Client: The target is a putative host attachment protein from Comamonadaceae.

Target sequence: MPAVEWFLVACAAHARVMQRERGMPMVQVAAFSHPQSRLKASELSDDRAGREYADRGHGGMAYEPRTDPVHKEHQRFARELADYLDEGARASAYGSLVVFAGNPFLGDLREALSDGTRRLLRTSLPVDLSHVGPAEIERRVEDELAST

Starting minibinder: SPPADAKKARKQIYALYKIAKQLDAEFRKKDPDKALVKKLKKQARAIVKDASKGSPIIRFMLRDFFRAILADADKIPKELQDFVRELLEPFLGD

In silico complex, binder last:
């Protein structure tokens, strides 16, 4: 049975969800922005909050590379997208999902997806289509899916 | 039921998408057809009136659809931007 298809087209700073149903044109049904993902680490070191506690880190902090604030912003955005996809899955808004995102952000997305969303995931492709305009996105999605 | 609500919302989104495309084309014309624009706006408002009274799923899907249009607001005519902001308004009170 043909399912309603969702296509997540994402990079670390913004994303779109495209929807396709048999006999209907592809339509953008959601858009997201996370401009903090484009900031440098120094720009995310906000004087208002977290550095006073980072100063309490001990000399072994080099052994915890996961404290990169830029990567934390990427992970937060991946979580936001995963939560949206999960909400859609629970609502039966779609029955098939394809994800387009460049690495390493694709890795963050795959890690954040719920089990329910993973069951609907047809494939994920390490291609950043987030720059493609509305007039071309349907053709580009189709071209990428047709490539072996 | 959630599947039925999602299906209804999708039908409403496709109808609104077609209307938005037609309005976009009219607003780019040197001399837009005023009667057609009025008819298209009336149709869109009727869909929004129904959707705004719908279940949380319908409201969620319609809100995000209108927000997605406005995410590219700088690429659509000002008249369409203003109209989409009008259509979105009933969904912002959740």
């Amino acid at each position: 049975m043909p399912a309603v298809e969702w296509f997540l087209v994402a990079c670390a700073a913004h994303a779109r969800v495209m929807q396709r149903e048999r006999g209907m044109p592809m339509v953008q049904v959601a858009a997201f922005s996370h401009p903090q993902s484009r900031l440098k680490a120094s720009e995310l070191s906000d004087d208002r909050a977290g550095r006073e506690y980072a100063d309490r880190g001990h000399g072994g902090m080099a052994y915890e590379p996961r404290t990169d604030p830029v990567h934390k912003e990427h992970q937060r955005f991946a979580r936001e997208l995963a939560d949206y996809l999960d909400e859609g899955a629970r609502a039966s808004a779609y029955g098939s999902l394809v994800v387009f995102a460049g690495n390493p952000f694709l890795g963050d997305l795959r890690e954040a997806l719920s089990d329910g969303t993973r069951r609907l995931l047809r494939t994920s492709l390490p291609v950043d289509l987030s720059h493609v305009g509305p007039a071309e996105i349907e053709r580009r999605v189709e071209d990428e899916l047709a490539s072996t | 039921s959630p599947p039925a609500d999602a299906k209804k919302a999708r039908k409403q989104i496709y109808a609104l998408y077609k209307i938005a495309k037609q309005l976009d084309a009219e607003f780019r014309k040197k001399d837009p057809d005023k009667a057609l624009v009025k008819k298209l706006k009336k149709q869109a408002r009727a869909i929004v009136k129904d959707a705004s009274k719908g279940s949380p799923i319908i409201r969620f899907m319609l809100r995000d659809f209108f927000r997605a249009i406005l995410a590219d607001a700088d690429k659509i005519p000002k008249e369409l931007q203003d109209f989409v902001r009008e259509l979105l308004e009933p969904f912002l009170g959740d």

Consultant: Every structure discussed here, and every gain, loss or lack of change in binding, is computed rather than measured.

Client: Binder Y14, in helix 1, lies against target E21, M24 and V27 and hydrogen-bonds to the E21 backbone. Does Y14->W weaken or strengthen the association?

Consultant: It weakens the predicted association greatly, leaving no reliable bound arrangement. Tryptophan is aromatic too, but its larger ring system probably fits poorly, and it lacks tyrosine's hydroxyl.

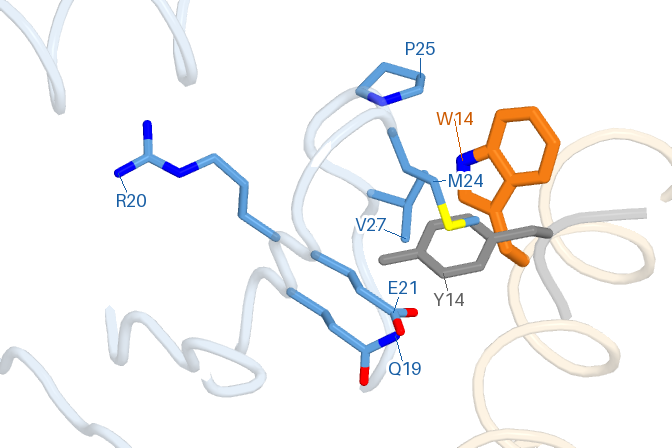
Y14->W near target E21, M24 and V27, with the old side chain gray, the new one orange and target residues blue. The close-ups each come from a single predicted structure, whose polar contacts are dashed; the discussion ignores those that don't recur across predictions.

Client: Binder A71, in helix 3, just grazes target A31. Does A71->P sacrifice binding strength?

Consultant: Yes, much of the predicted strength is lost, and the binder's placement becomes uncertain. Proline cannot donate a backbone hydrogen bond, so it may distort the helix.

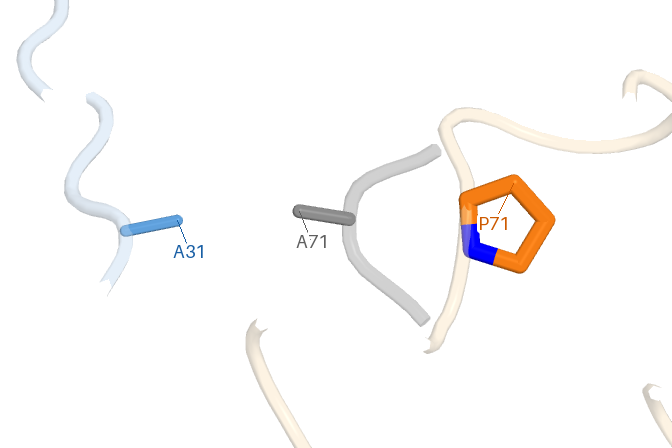
A71->P overlaid on the earlier design's pose, beside target A31.

Client: At that same light contact with target A31, does A71->Q make the binder stickier?

Consultant: No, it is predicted to be far less sticky, with no dependable contacts. Glutamine suits helices, so the two replacements together suggest a need for something both small and helix-friendly.

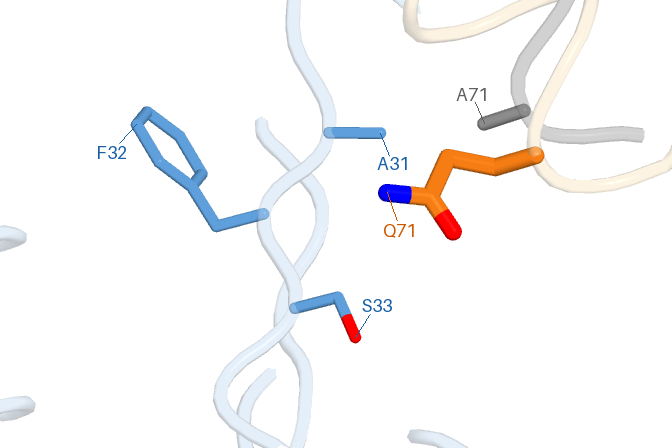
A71->Q with target A31, F32 and S33.

Client: Binder R10, in helix 1, rests on target V4 and Q19 and forms a salt bridge with E21. Would R10->K hurt the grip?

Consultant: Yes, it is expected to weaken binding sharply, and no clear docking emerges. Lysine keeps the charge, so arginine's reach and its flat group of hydrogen-bond donors likely matter.

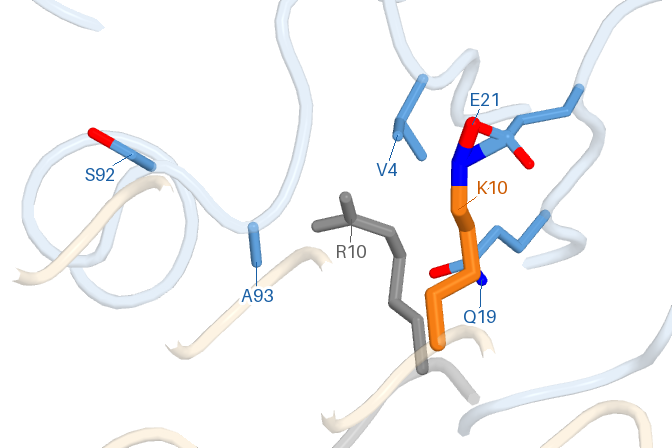
R10->K with target V4, Q19 and E21.

Client: Return to binder Y14, against target E21, M24 and V27. Explain what Y14->Q does to binding.

Consultant: It severely impairs predicted binding, and the complex is poorly defined. Glutamine can form hydrogen bonds, but presumably cannot cover the target's nonpolar methionine and valine as a ring does.

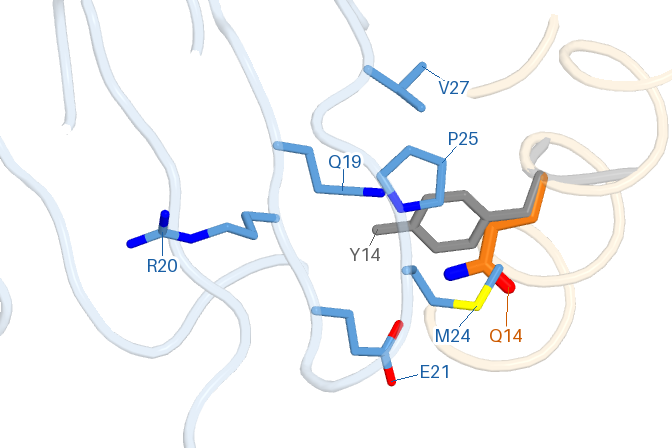
Y14->Q overlaid on the earlier design's pose, near target E21, M24 and V27.

Client: Binder D72, in helix 3, only brushes target Q28 and P134. Does D72->Q weaken or strengthen the association?

Consultant: It weakens it greatly in the predictions, which give no trustworthy placement. Losing the negative charge may matter, but such faint contacts do not explain the drop.

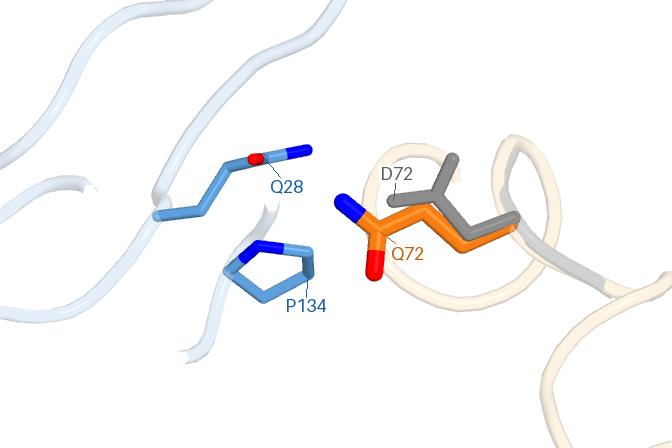
D72->Q overlaid on the earlier design's pose, near target Q28 and P134.

Client: Does Y14->L, replacing the binder ring that meets target E21, M24 and V27, sacrifice strength?

Consultant: Yes, predicted strength falls steeply, with no settled binding geometry. Nonpolar bulk alone seems insufficient. Alongside tryptophan and glutamine, leucine suggests that this site favors tyrosine's particular shape, perhaps with its hydroxyl.

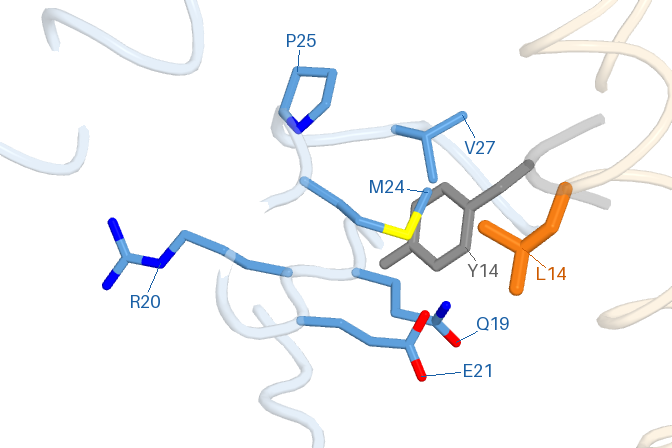
Y14->L with target E21, M24 and V27.

Client: Binder A6, in helix 1, sits against target A93. Does A6->N make the binder stickier?

Consultant: No, far less sticky by prediction, and where it sits is unclear. Two alanines allow a close approach, which a larger, polar asparagine probably obstructs.

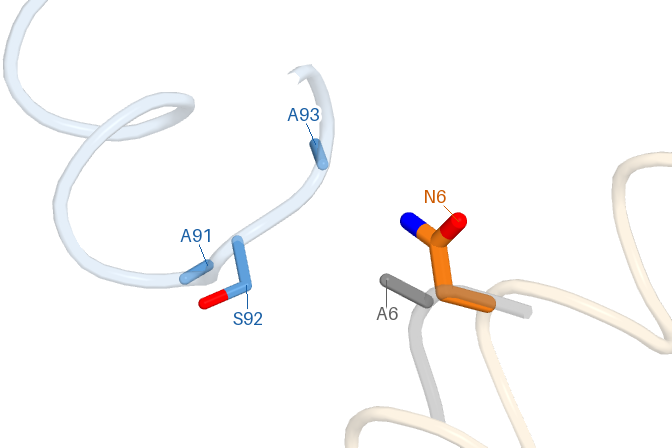
A6->N with target A91, S92 and A93.

Client: Binder F65, in helix 3, presses on target V27. Would F65->M hurt the grip?

Consultant: Yes, the modelled grip is much weaker, with no convincing interface. Methionine is also nonpolar, but its flexible chain may support the valine less well than a rigid ring.

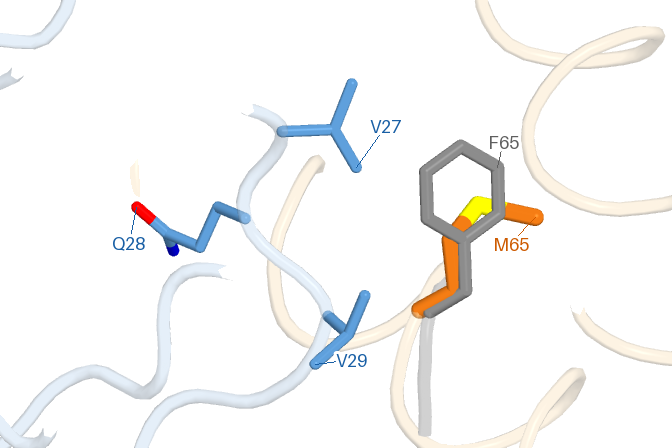
F65->M with target V27, Q28 and V29.

Client: Binder I13, in helix 1, lightly contacts target V27 and V29. Explain what I13->Y does to binding.

Consultant: It badly impairs computed binding, and the new contacts cannot be trusted. A light contact need not mean spare room: tyrosine may crowd the target or the binder's own helices.

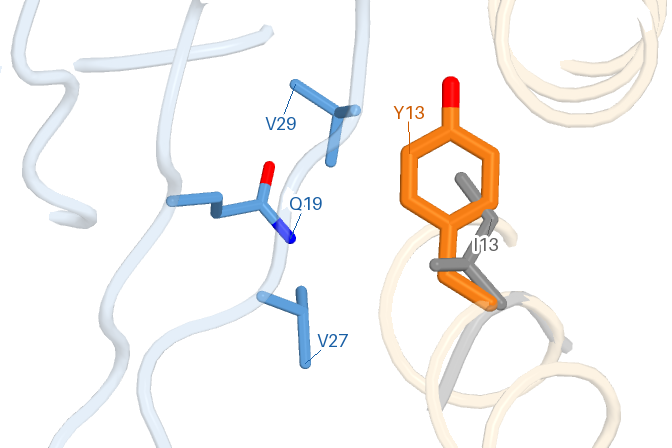
I13->Y with target Q19, V27 and V29.

Client: Binder R10 touches target V4 and Q19 and pairs with E21. Does R10->E weaken or strengthen the association?

Consultant: It greatly weakens the predicted association, leaving the docking unresolved. Glutamate likely repels target E21, although the lysine design suggests that charge is only part of the requirement.

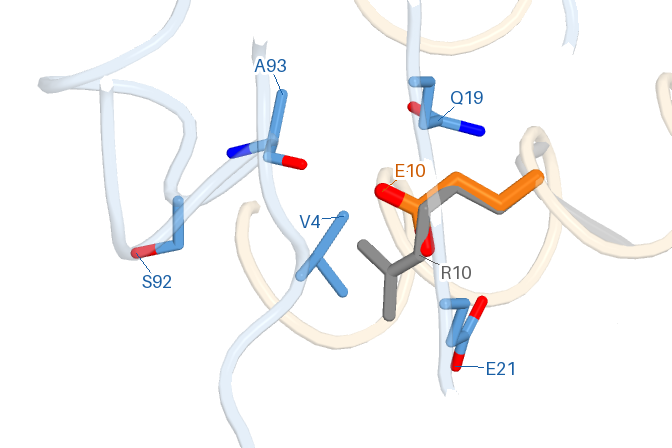
R10->E overlaid on the earlier design's pose, near target V4, Q19 and E21.

Client: Binder L62, in helix 3, has no consistent contact with the target. Does L62->N sacrifice strength?

Consultant: No, predicted strength improves, and this succeeds the starting sequence as the working design. Asparagine makes no lasting target contact either, so contacts do not explain the gain. Exchanging a nonpolar side chain for a polar one might alter how helix 3 sits.

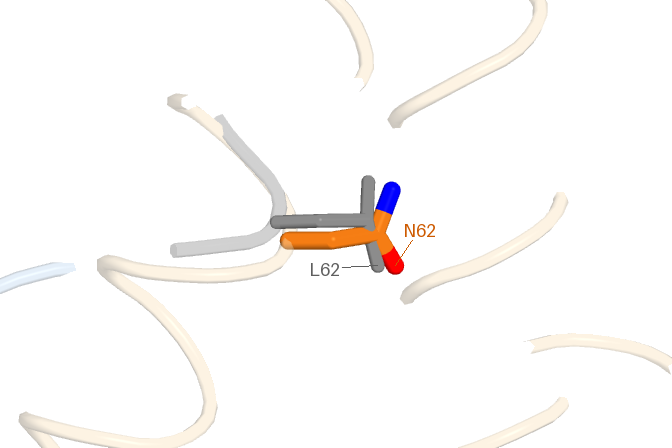
L62->N, with no target residue near enough to be drawn.

Client: In that working design, A68 in helix 3 nestles against target Q28 and A30. Does A68->F make the binder stickier?

Consultant: No, it is expected to be much less sticky, and it finds no reliable seat. The helix probably lies too close to this target strand to admit a ring.

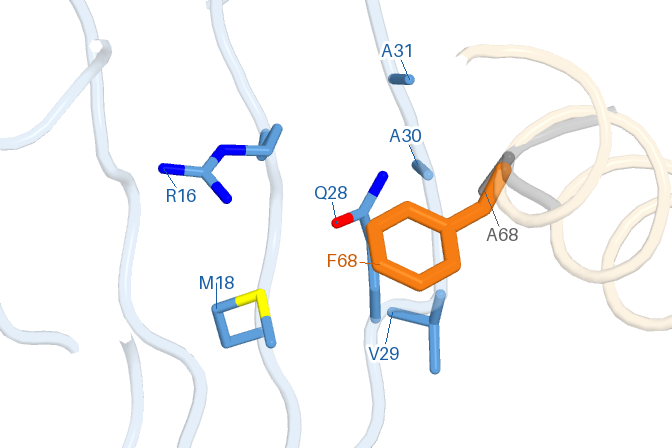
A68->F overlaid on the earlier design's pose, near target Q28 and A30.

Client: Binder D72 still skims target Q28 and P134. With L62->N in place, would D72->Q hurt the grip?

Consultant: Yes, predicted binding is far weaker than the working design's. Glutamine keeps both faint contacts and also grazes target R16. Aspartate's charge might be attracted to that arginine, which would fit both losses, but this is only an inference.

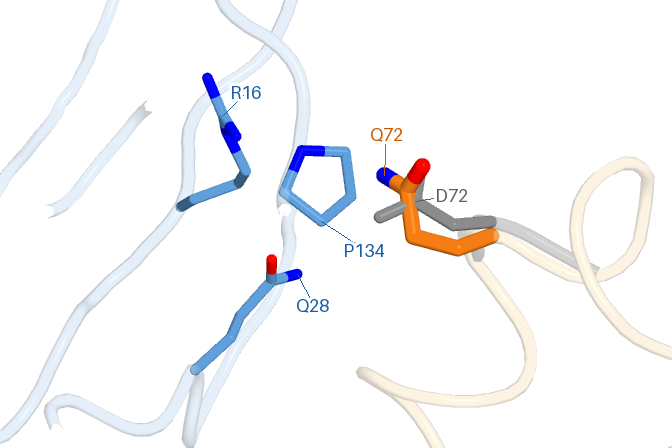
D72->Q with target R16, Q28 and P134.

Client: Binder P2, at the start of helix 1, scarcely reaches target A91 in the working design. Explain what P2->A does to binding.

Consultant: It enhances predicted binding and joins L62->N in the working design. Alanine settles against target A91, and elsewhere binder D64 gains contact with target Y84. Removing proline's rigid ring may let the binder fit this target helix more closely.

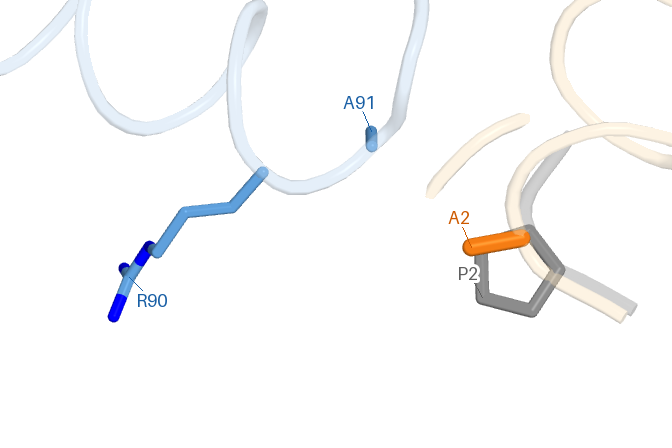
P2->A with target R90 and A91.

Client: Binder A68 still rests on target Q28 and A30. Does A68->Y weaken or strengthen the association?

Consultant: It weakens the computed association sharply relative to the working design, with no credible bound position. As with phenylalanine, bulk is the likely problem, and a hydroxyl brings no rescue.

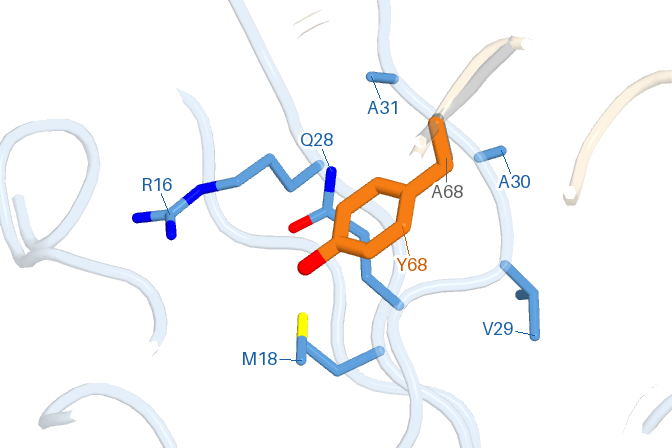
A68->Y overlaid on the earlier design's pose, near target Q28 and A30.

Client: Binder F60, in helix 3, leans on target Y84 in the working design. Does F60->K sacrifice strength?

Consultant: No, predicted strength improves, and the replacement is kept. Lysine lies against target E87, while binder I57 and M61 lose their respective contacts with target A91 and A93. A positive side chain plausibly suits the nearby glutamate, though the modelled contact is packing rather than a salt bridge.

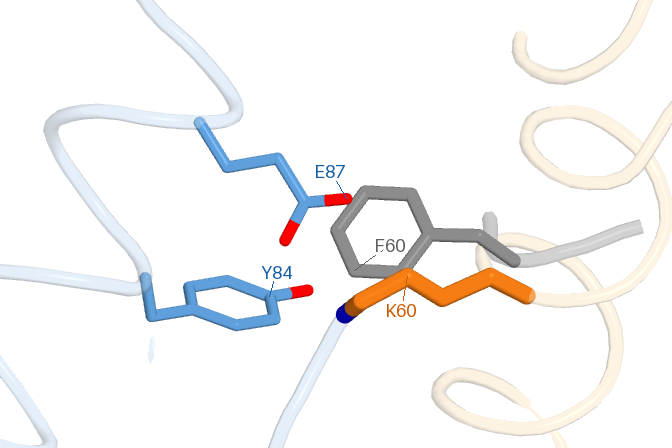
F60->K with target Y84 and E87.

Client: Which design comes out best overall?

Consultant: The one carrying L62->N, P2->A and F60->K. It is predicted to bind far better than the start, through a confidently modelled interface.

Its sequence: SAPADAKKARKQIYALYKIAKQLDAEFRKKDPDKALVKKLKKQARAIVKDASKGSPIIRKMNRDFFRAILADADKIPKELQDFVRELLEPFLGD

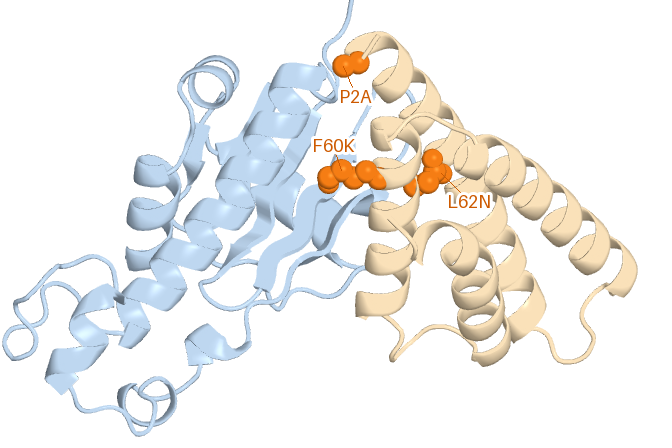
The whole final complex, with the target pale blue, the binder pale orange and side chains that differ from the start as orange spheres.

Client: What does this target want from a binder?

Consultant: On binder helix 1, the predictions favor arginine at 10 and tyrosine at 14. In the best design, R10 meets target V4 and Q19 and hydrogen-bonds to the backbone of S92 and A93, while Y14 covers target M24 and V27. Neither shows its starting bond to target E21. Binder Y17 and F65 add further rings around target V27, although Y17 is untested. Small alanines at binder positions 2 and 6 suit target A91 and A93, with binder P3 against target S92.

On helix 3, they favor lysine at 60 beside target E87, phenylalanine at 65, and alanine at 68, whose backbone hydrogen-bonds to target Q28. Binder D64, also untested, hydrogen-bonds to target Y84. Binder N62, A71 and D72 are preferred despite little or no direct contact.

The predictions argue against enlarging binder positions 6, 13, 68 or 71, putting proline at 71, or swapping D72 for glutamine. Even seemingly conservative replacements of binder R10, Y14 and F65 carry a large predicted cost.